# Mutating a minibinder against a ChsH2 zinc ribbon protein

The target was the ChsH2 rubredoxin-like zinc ribbon domain-containing protein from Nitrososphaerota, possibly just one domain of it.

Target sequence: MNFESELAQGKFFIPECTVCEKIVWPPAEFCNNCMGTVSLKKGDFMGKILEYSVHNEAYFCIVEIENTFRIMAKISEKPHIGQDVKISKCGINNGNYFFQVN

Starting minibinder: MKKIEFNGFPFEYMEDFKVLSVGVAKDEETGEILYIRISKELSIFVILDKGDEAFAFLYDEVPEELLEKYGDEIEEAAEIARKLKEELQ

Predicted complex (target, then binder):
């Protein structure tokens, strides 16, 4: 499974069990529900802003992806709670993930 | 929204959502900004904003490189943010 490799190329694909079809987060090789192998799912995944904070006119959100797991992401415009968003930029730097949404 | 200042940095927090952020430091050479955020669920996050990249770490998962550079400031800001949260409740 190549989640971090794809993330380093700016590609956000979601780990999903090939057997039970549950989303596996954090990324792992085996599903914690059924021990099936995990593969990357491509698609336009929906996020919802659960909360946000502001510092120096920059906005940082906790975003719930596919009603399943949460990430922290930067957004350039003032958001509102419950706002639907999509990943617009992502990557990895020294093992640390980063995300932007819009 | 209230505005406060920490280590010479102005920043804001949102009283109506009970989410607090407290500025910690700015690296004048890189322009990166470090701040502490306390969520509604009382999780403490350390955020490193490099402009086009922003990273968030749980308080107890902050990389050693950041602790070496900003550890005293992070601890001080976390204490201030916790106190502000208590005053707002």
């Amino acid at each position: 499974m190549n989640f971090e490799s794809e993330l380093a190329q700016g590609k956000f694909f979601i780990p999903e069990c090939t057997v039970c079809e549950k989303i596996v987060w954090p990324p792992a090789e085996f599903c914690n529900n059924c021990m099936g192998t995990v593969s990357l799912k491509k698609g336009d995944f929906m996020g919802k802003i659960l909360e946000y904070s502001v510092h120096n006119e920059a906005y940082f959100c906790i975003v719930e992806i596919e009603n399943t797991f949460r990430i922290m992401a930067k957004i350039s415009e003032k958001p509102h709670i419950g706002q639907d968003v999509k990943i617009s930029k992502c990557g990895i730097n020294n093992g640390n993930y980063f995300f932007q949404v819009n | 929204m209230k505005k406060i200042e920490f280590n010479g940095f102005p920043f804001e927090y949102m009283e109506d959502f009970k989410v607090l952020s407290v500025g910690v430091a700015k690296d004048e050479e890189t322009g990166e900004i470090l701040y502490i955020r306390i969520s509604k669920e009382l999780s403490i996050f350390v955020i490193l904003d490099k402009g086009d990249e922003a990273f968030a770490f749980l308080y107890d998962e902050v990389p050693e490189e950041l602790l070496e550079k900003y550890g005293d400031e992070i601890e001080e800001a976390a204490e201030i943010a916790r106190k502000l949260k208590e005053e707002l409740q």

All structures and binding effects here came from computation, not from experiment.

## M1->Y

The first mutant, M1->Y, ranked worse than the starting design, which served as the template. It put an aromatic ring in place of the flexible methionine at the binder's N-terminus. Neither version had a reliable position on the target, so contacts could not explain the drop.

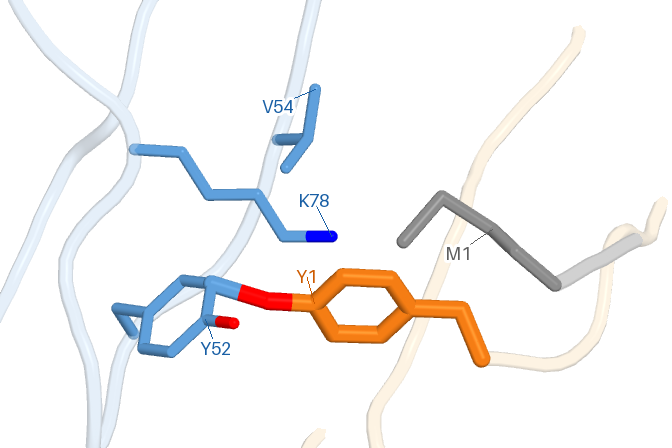
M1->Y near target Y52, V54 and K78, with the old side chain in gray, the new one in orange and target residues in blue. The close-ups each come from a single predicted structure, whose polar contacts are dashed; the description keeps to bonds found in a majority of the models.

## F11->Q and E12->G

The predicted effect of F11->Q with E12->G was negative. The pair removed a ring and a charge from the binder's second strand, and the docking remained uncertain. Glycine tends to destabilize strands, which may have contributed.

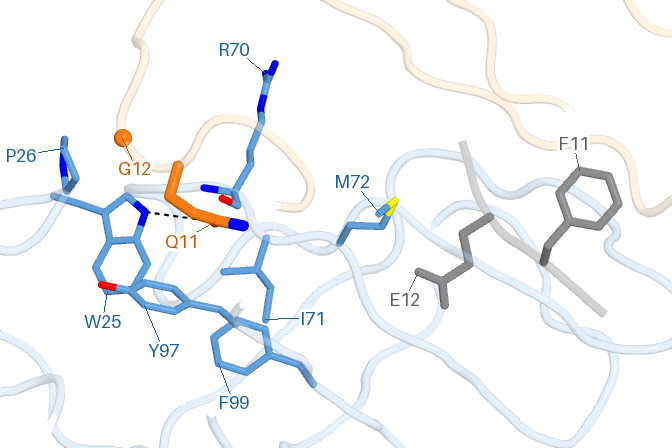
F11->Q and E12->G, with the old binder overlaid on the new pose, near target W25, R70, M72 and Y97.

## E53->T and A54->L

Combining E53->T with A54->L also ranked worse. A binder loop lost its acid, and the start of the sixth strand gained hydrophobic bulk, but no dependable binding mode emerged.

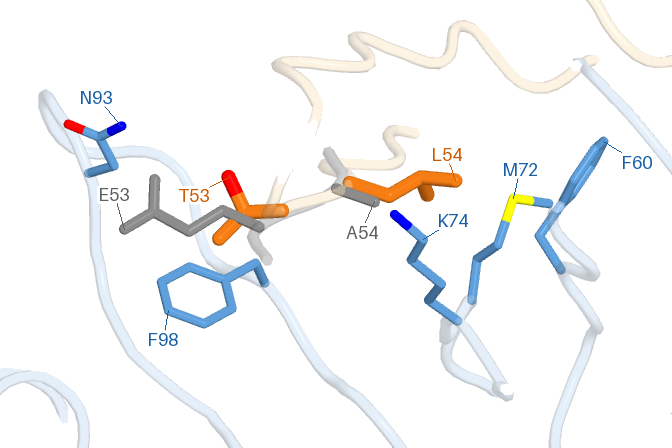
E53->T and A54->L with target F60, M72, K74, N93 and F98.

## E53->D

On its own, E53->D had a negative predicted effect. Aspartate kept the loop's charge on a side chain one carbon shorter, and the binder's placement stayed unresolved.

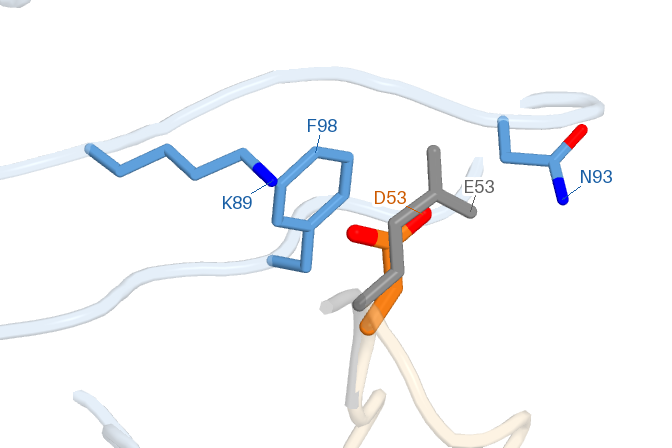
E53->D beside target K89, N93 and F98.

## A56->K

A56->K ranked below the template. It replaced a methyl group on the binder's sixth strand with a long, positively charged chain. The modelled complex was too uncertain to show why that was unfavorable.

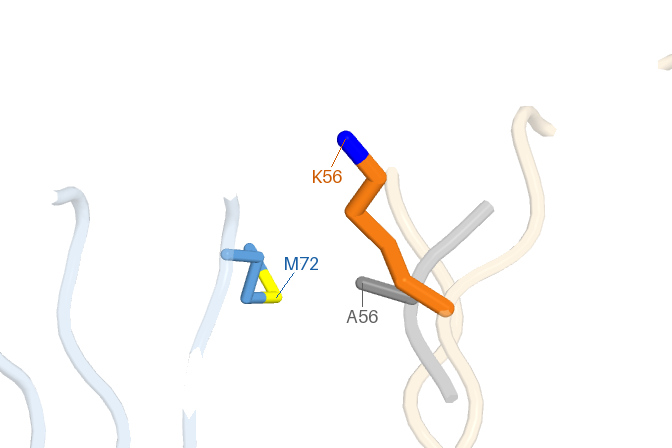
A56->K next to target M72.

## M14->I and A56->R

For M14->I together with A56->R, the predicted effect was negative. The binder's second strand gained a branched hydrophobic residue, and position 56 again took a positive charge. As with lysine there, the binder found no convincing site.

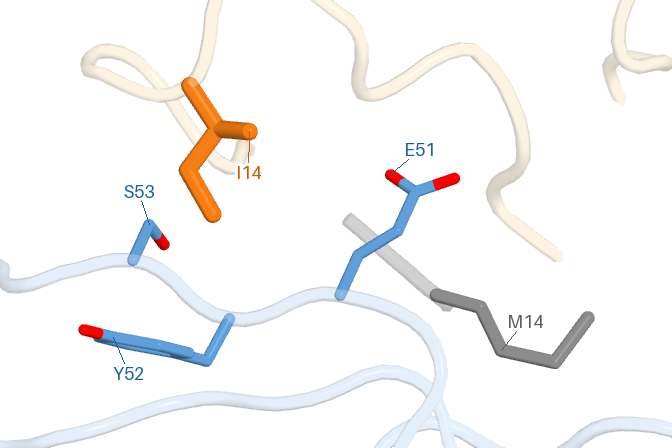
M14->I, with the old binder overlaid on the new pose, near target E51, Y52 and S53.

## I33->S and D52->Y

The mutant carrying I33->S and D52->Y ranked worse. Serine stripped hydrophobic bulk from the binder's fourth strand, while tyrosine replaced an acid in a loop. There were no trustworthy contacts to interpret.

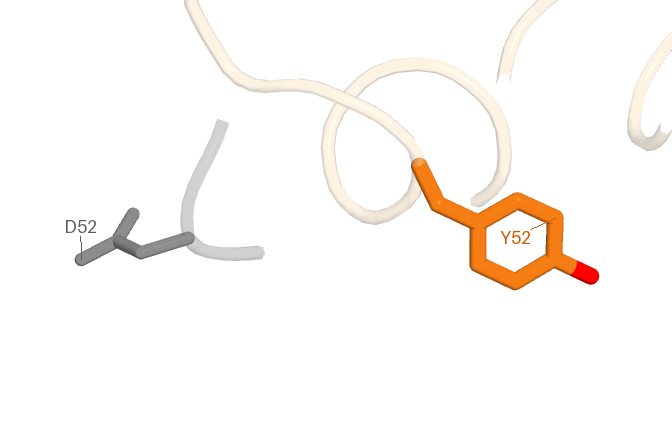
D52->Y, with the old binder overlaid on the new pose and no target residue close enough to draw.

## E53->L

E53->L lowered the ranking. A hydrophobic side chain at this loop position did no more to settle the binder on the target than the shorter acid had.

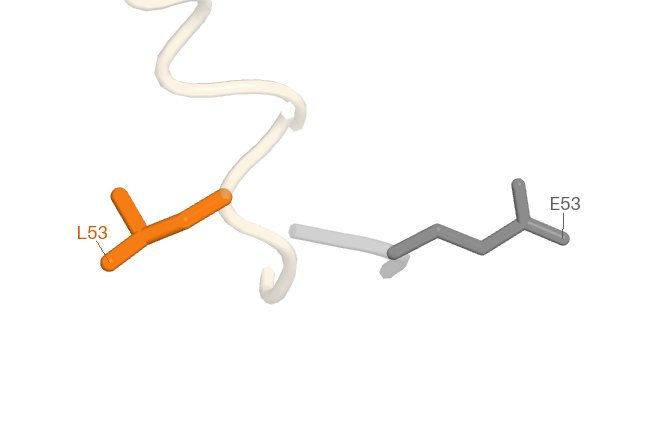
E53->L, with the old binder overlaid on the new pose and no target residue nearby.

## F11->N and A56->K

Pairing F11->N with A56->K gave a negative predicted effect. Lysine at binder position 56 had already ranked worse alone, and trading the second strand's ring for a small amide did not rescue it. The pose remained doubtful.

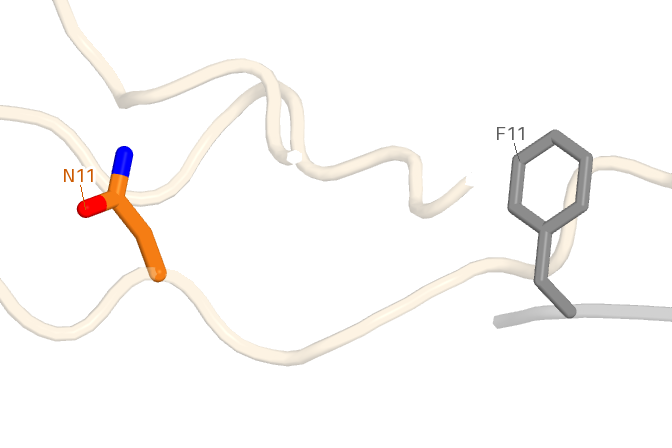
F11->N, with the old binder overlaid on the new pose and no target residue within drawing range.

## F55->T

F55->T ranked worse, leaving the starting design as the template. Threonine suits strands but offers much less surface than the phenylalanine it replaced on the binder's sixth strand. Without a credible pose, that loss could not be tied to any contact.

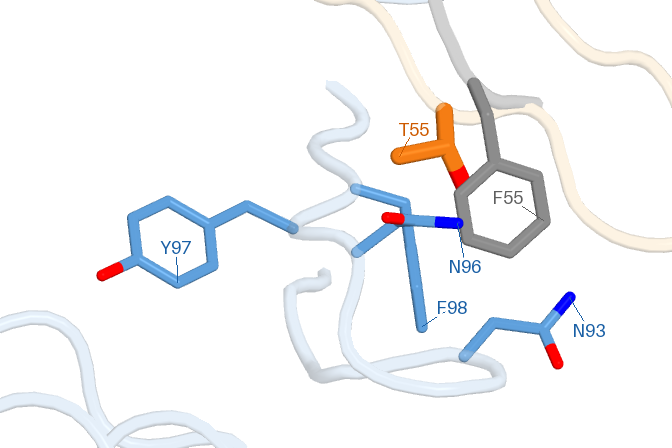
F55->T with target N93, N96, Y97 and F98.

## F17->D

The predicted effect of F17->D was positive, and this mutant became the template. Where the earlier design could not be placed with confidence, the new aspartate, in the loop after the binder's second strand, just brushed target Y52 and I81.

Such light contact hardly explained the gain. Perhaps a small, charged residue suited this loop better than a large hydrophobic ring, or the ring had encouraged competing ways of docking.

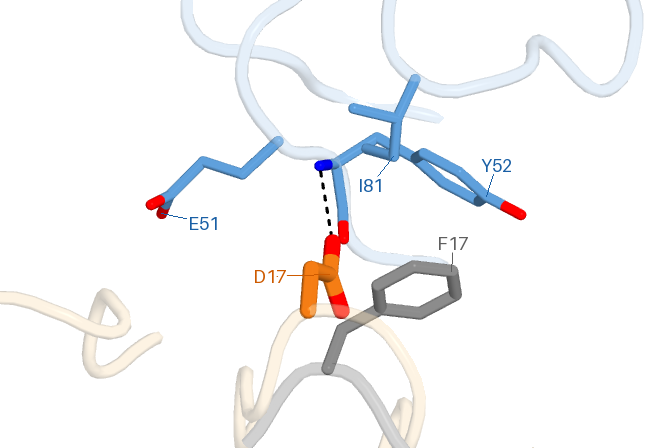
F17->D near target E51, Y52 and I81.

## E41->D and F45->W

With E41->D and F45->W, the design ranked far better, and both mutations were carried forward. In the template, the binder's loop residue E41 had formed a salt bridge with target R70, while the shorter D41 had no lasting partner. On the fifth strand, F45 had rested against target I62 and M72, and W45 kept only M72.

The new contacts appeared elsewhere. Along the binder's fourth strand, Y35 settled against target F60, R37 hydrogen-bonded to that residue's backbone, and S39 hydrogen-bonded to target E51. Meanwhile, binder A54 and A56 left F60, and binder E53 lost its hydrogen bond to target N93.

This looked like a shift in how the binder sat. The larger indole may have changed the fit over M72, or losing the salt bridge may have freed the binder to move. Neither mutation was tested alone, so the credit belonged to the pair.

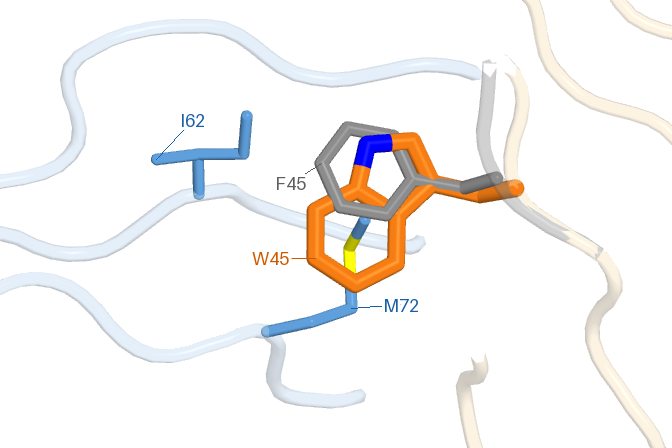
F45->W with target I62 and M72.

## K40->F and A54->Y

K40->F with A54->Y ranked far worse. In the template, the binder's loop residue K40 had grazed target E51, and A54 had nestled against target K74. With aromatic rings at both positions, the binder could no longer be docked reliably.

Tyrosine may have been too large for the space alanine occupied, and phenylalanine would have been a poorer neighbor than lysine for an acidic residue. Either could have unsettled the interface.

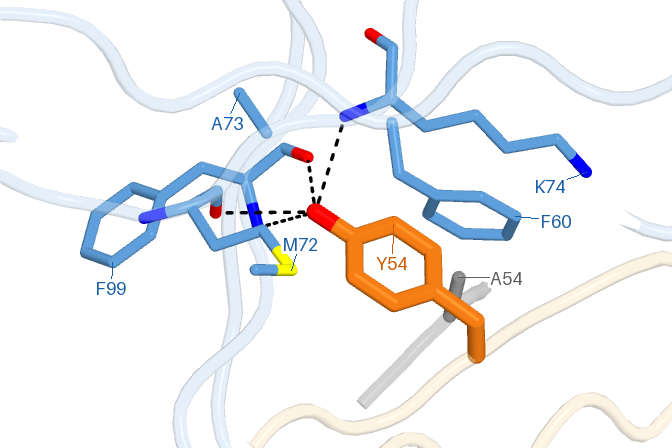
A54->Y among target F60, M72, A73, K74 and F99.

## V22->T

V22->T had a positive predicted effect and joined the template. Both side chains, on the binder's third strand, made only glancing contact with target H55. Threonine kept valine's strand-friendly branched shape while exchanging a methyl for a hydroxyl.

The visible gains were on the neighboring strand. Binder P10 now lay against target H55 and hydrogen-bonded to it through the backbone, and binder E12 met target V54, although binder D17 lost contact with target I81. A small adjustment of the sheet probably seated it better against target V54 and H55, but position 22's own contact did not reveal how.

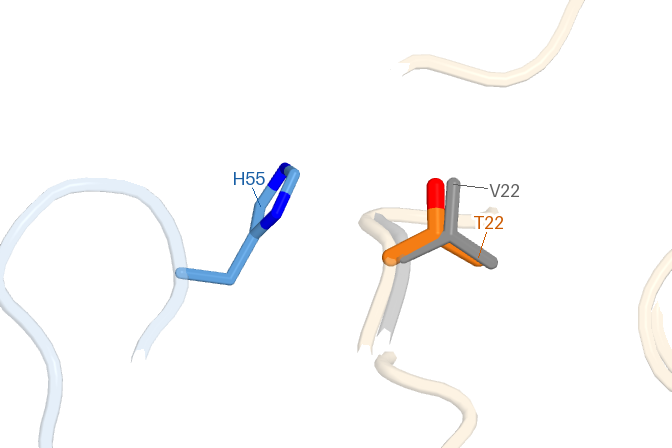
V22->T beside target H55.

## S21->I and G23->L

The predicted effect of S21->I and G23->L was strongly negative. These positions flanked T22 on the binder's third strand. S21 had hydrogen-bonded to the backbone of target V54, and the backbone of G23 to target H55. Isoleucine and leucine both pressed against H55 instead, and those bonds disappeared.

Binder P10 also lost its hold on H55, and binder E12 came away from V54. The added bulk probably kept the sheet from approaching closely enough for its hydrogen bonds, and hydrophobic contact did not make up the difference.

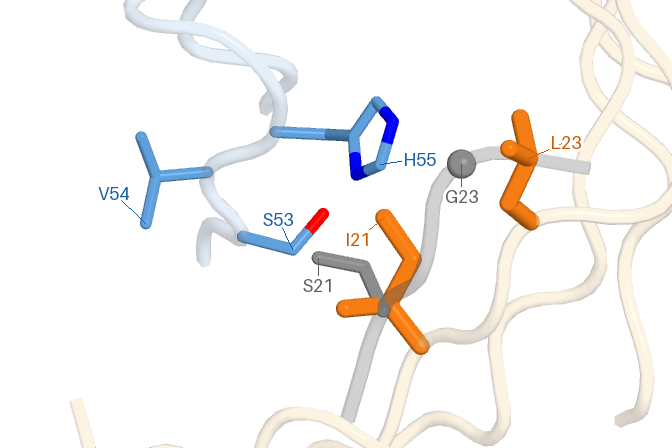
S21->I and G23->L facing target S53, V54 and H55.

## E12->M and E53->V

The E12->M and E53->V mutant ranked worse. On the binder's second strand, E12 had touched target V54 and H55 and hydrogen-bonded to the backbone of target N56. Methionine, with no carboxylate to accept that bond, kept only V54. In the binder's loop, V53 leaned on target F98 just as glutamate had.

Binder E15 gained contact with target E51 and I81, and binder R37 with target Y52. However, binder M1 left target V54, and binder P10 parted from target H55. The losses pointed toward position 12, though every earlier mutant that replaced E53 had also ranked worse.

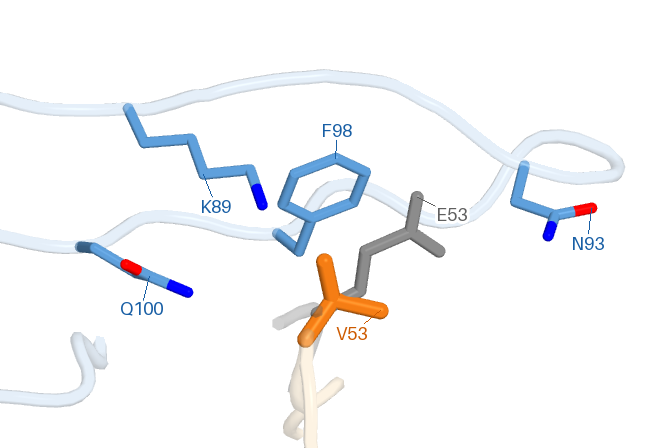
E53->V with target K89, N93, F98 and Q100.

## M14->Q and A54->T

Together, M14->Q and A54->T ranked far below the template. Glutamine, on the binder's second strand, preserved methionine's contact with target Y52 and added a hydrogen bond to it. T54 retained alanine's contact with target K74 and also reached target F60. Binder D17 even gained a hydrogen bond to the Y52 backbone and touched target I81.

Against these gains, binder P10 lost both its packing and its hydrogen bond with target H55, and binder E12 left target V54. The mutations may have tilted the binder toward Y52 at the expense of a more valuable patch.

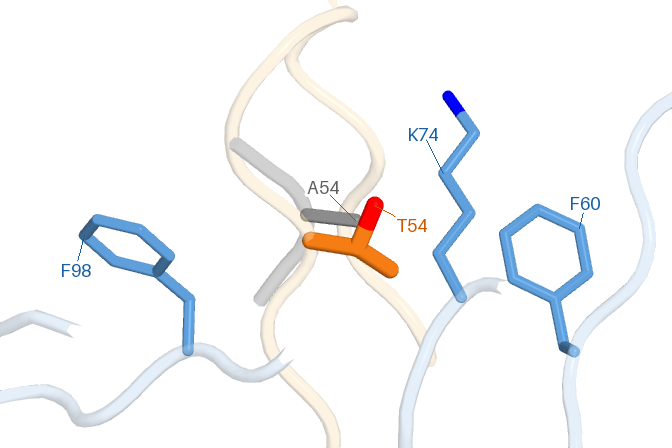
A54->T with target F60, K74 and F98.

## A54->F and F55->Y

A54->F plus F55->Y produced a large negative predicted effect. On the binder's sixth strand, A54 had touched only target K74, whereas phenylalanine spread across F60, M72, A73 and K74. Y55 kept the old ring's contacts with target N93, N96, Y97 and F98, and its hydroxyl allowed a hydrogen bond to N93.

Elsewhere, binder S21 gained a hydrogen bond to target H55 and binder I47 reached target M72, but binder P10 and E12 both lost H55. A larger residue at position 54 may have acted as a wedge. Leucine, tyrosine, threonine and phenylalanine there had all accompanied worse rankings, although always alongside another mutation.

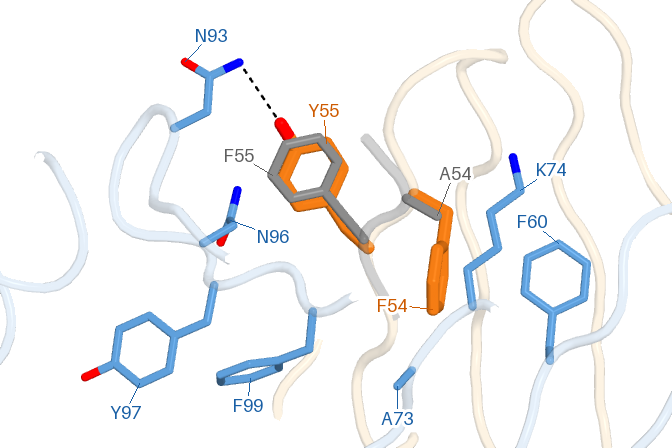
A54->F and F55->Y among target F60, K74, N93, N96 and Y97.

## F55->I and F57->H

F55->I with F57->H ranked worse, so the template was kept. On the binder's sixth strand, I55 still touched target N93 and N96 but lost the aromatic neighbors Y97 and F98. H57 lay against N96, as phenylalanine had.

Binder S21 traded its hydrogen bond to the target V54 backbone for one between its own backbone and target H55. Binder K40 bonded to the backbone of target L50, and binder A54 met target F60. However, hydrogen bonds from binder R37 to the F60 backbone and from the binder D52 backbone to target K89 were lost. Isoleucine was probably too small to cover the ring's patch, though histidine's share of the drop was unknown.

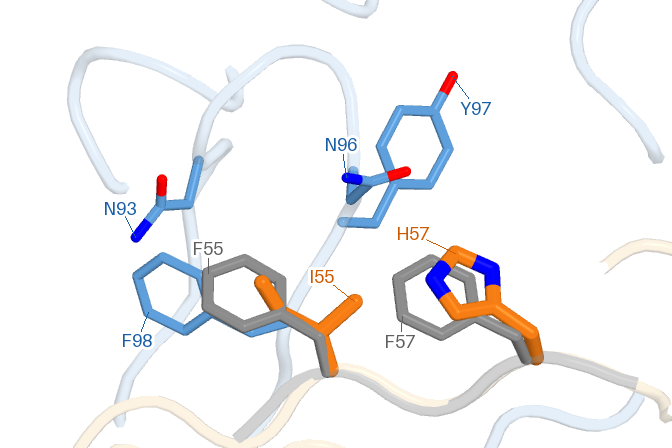
F55->I and F57->H with target N93, N96, Y97 and F98.

## The final design

The best design carried F17->D, V22->T, E41->D and F45->W. It ranked far better than the start, and its interface was predicted with confidence.

Final sequence: MKKIEFNGFPFEYMEDDKVLSTGVAKDEETGEILYIRISKDLSIWVILDKGDEAFAFLYDEVPEELLEKYGDEIEEAAEIARKLKEELQ

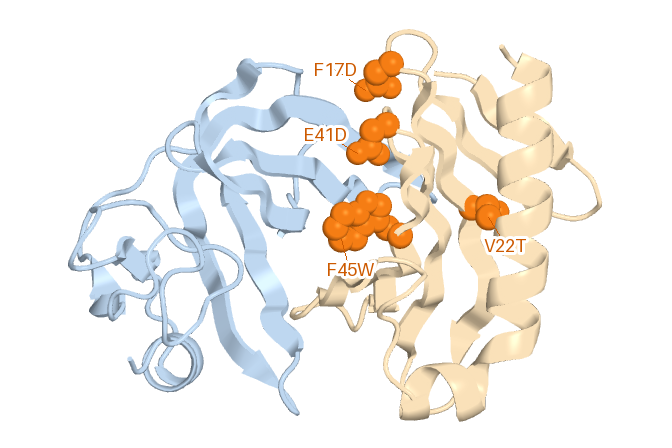
The whole final complex, with the target in pale blue, the binder in pale orange and the mutated side chains as orange spheres.

## What this target wants from a binder

The predictions favored a binder sheet lying close to the target strand from E51 to H55. Binder P10, E12, S21 and G23 supplied the hydrogen bonds around target V54, H55 and N56, which suggested keeping proline at 10, an acid at 12 and small residues at 21 and 23. Binder M14 covered target Y52, while polar side chains served target E51, through a salt bridge from binder R37 and a hydrogen bond from binder S39.

Target F60 and M72 took hydrophobic partners: binder Y35 and I47 for the former, W45 and A56 for the latter. Binder D49 paired with target K74, and the ring of binder F55 spanned target N93, N96, Y97 and F98. The models also favored aspartate at binder position 17, threonine at 22, and D41 together with W45, apparently for their effect on the overall fit.

The changes to avoid, by these predictions and mostly on the evidence of paired mutations, were added bulk at binder positions 21, 23 and 54, positive charge at 56, and replacement of E53 or F55. Above all, no mutant that broke the contact between binder P10 and target H55 ranked better, whatever it gained elsewhere.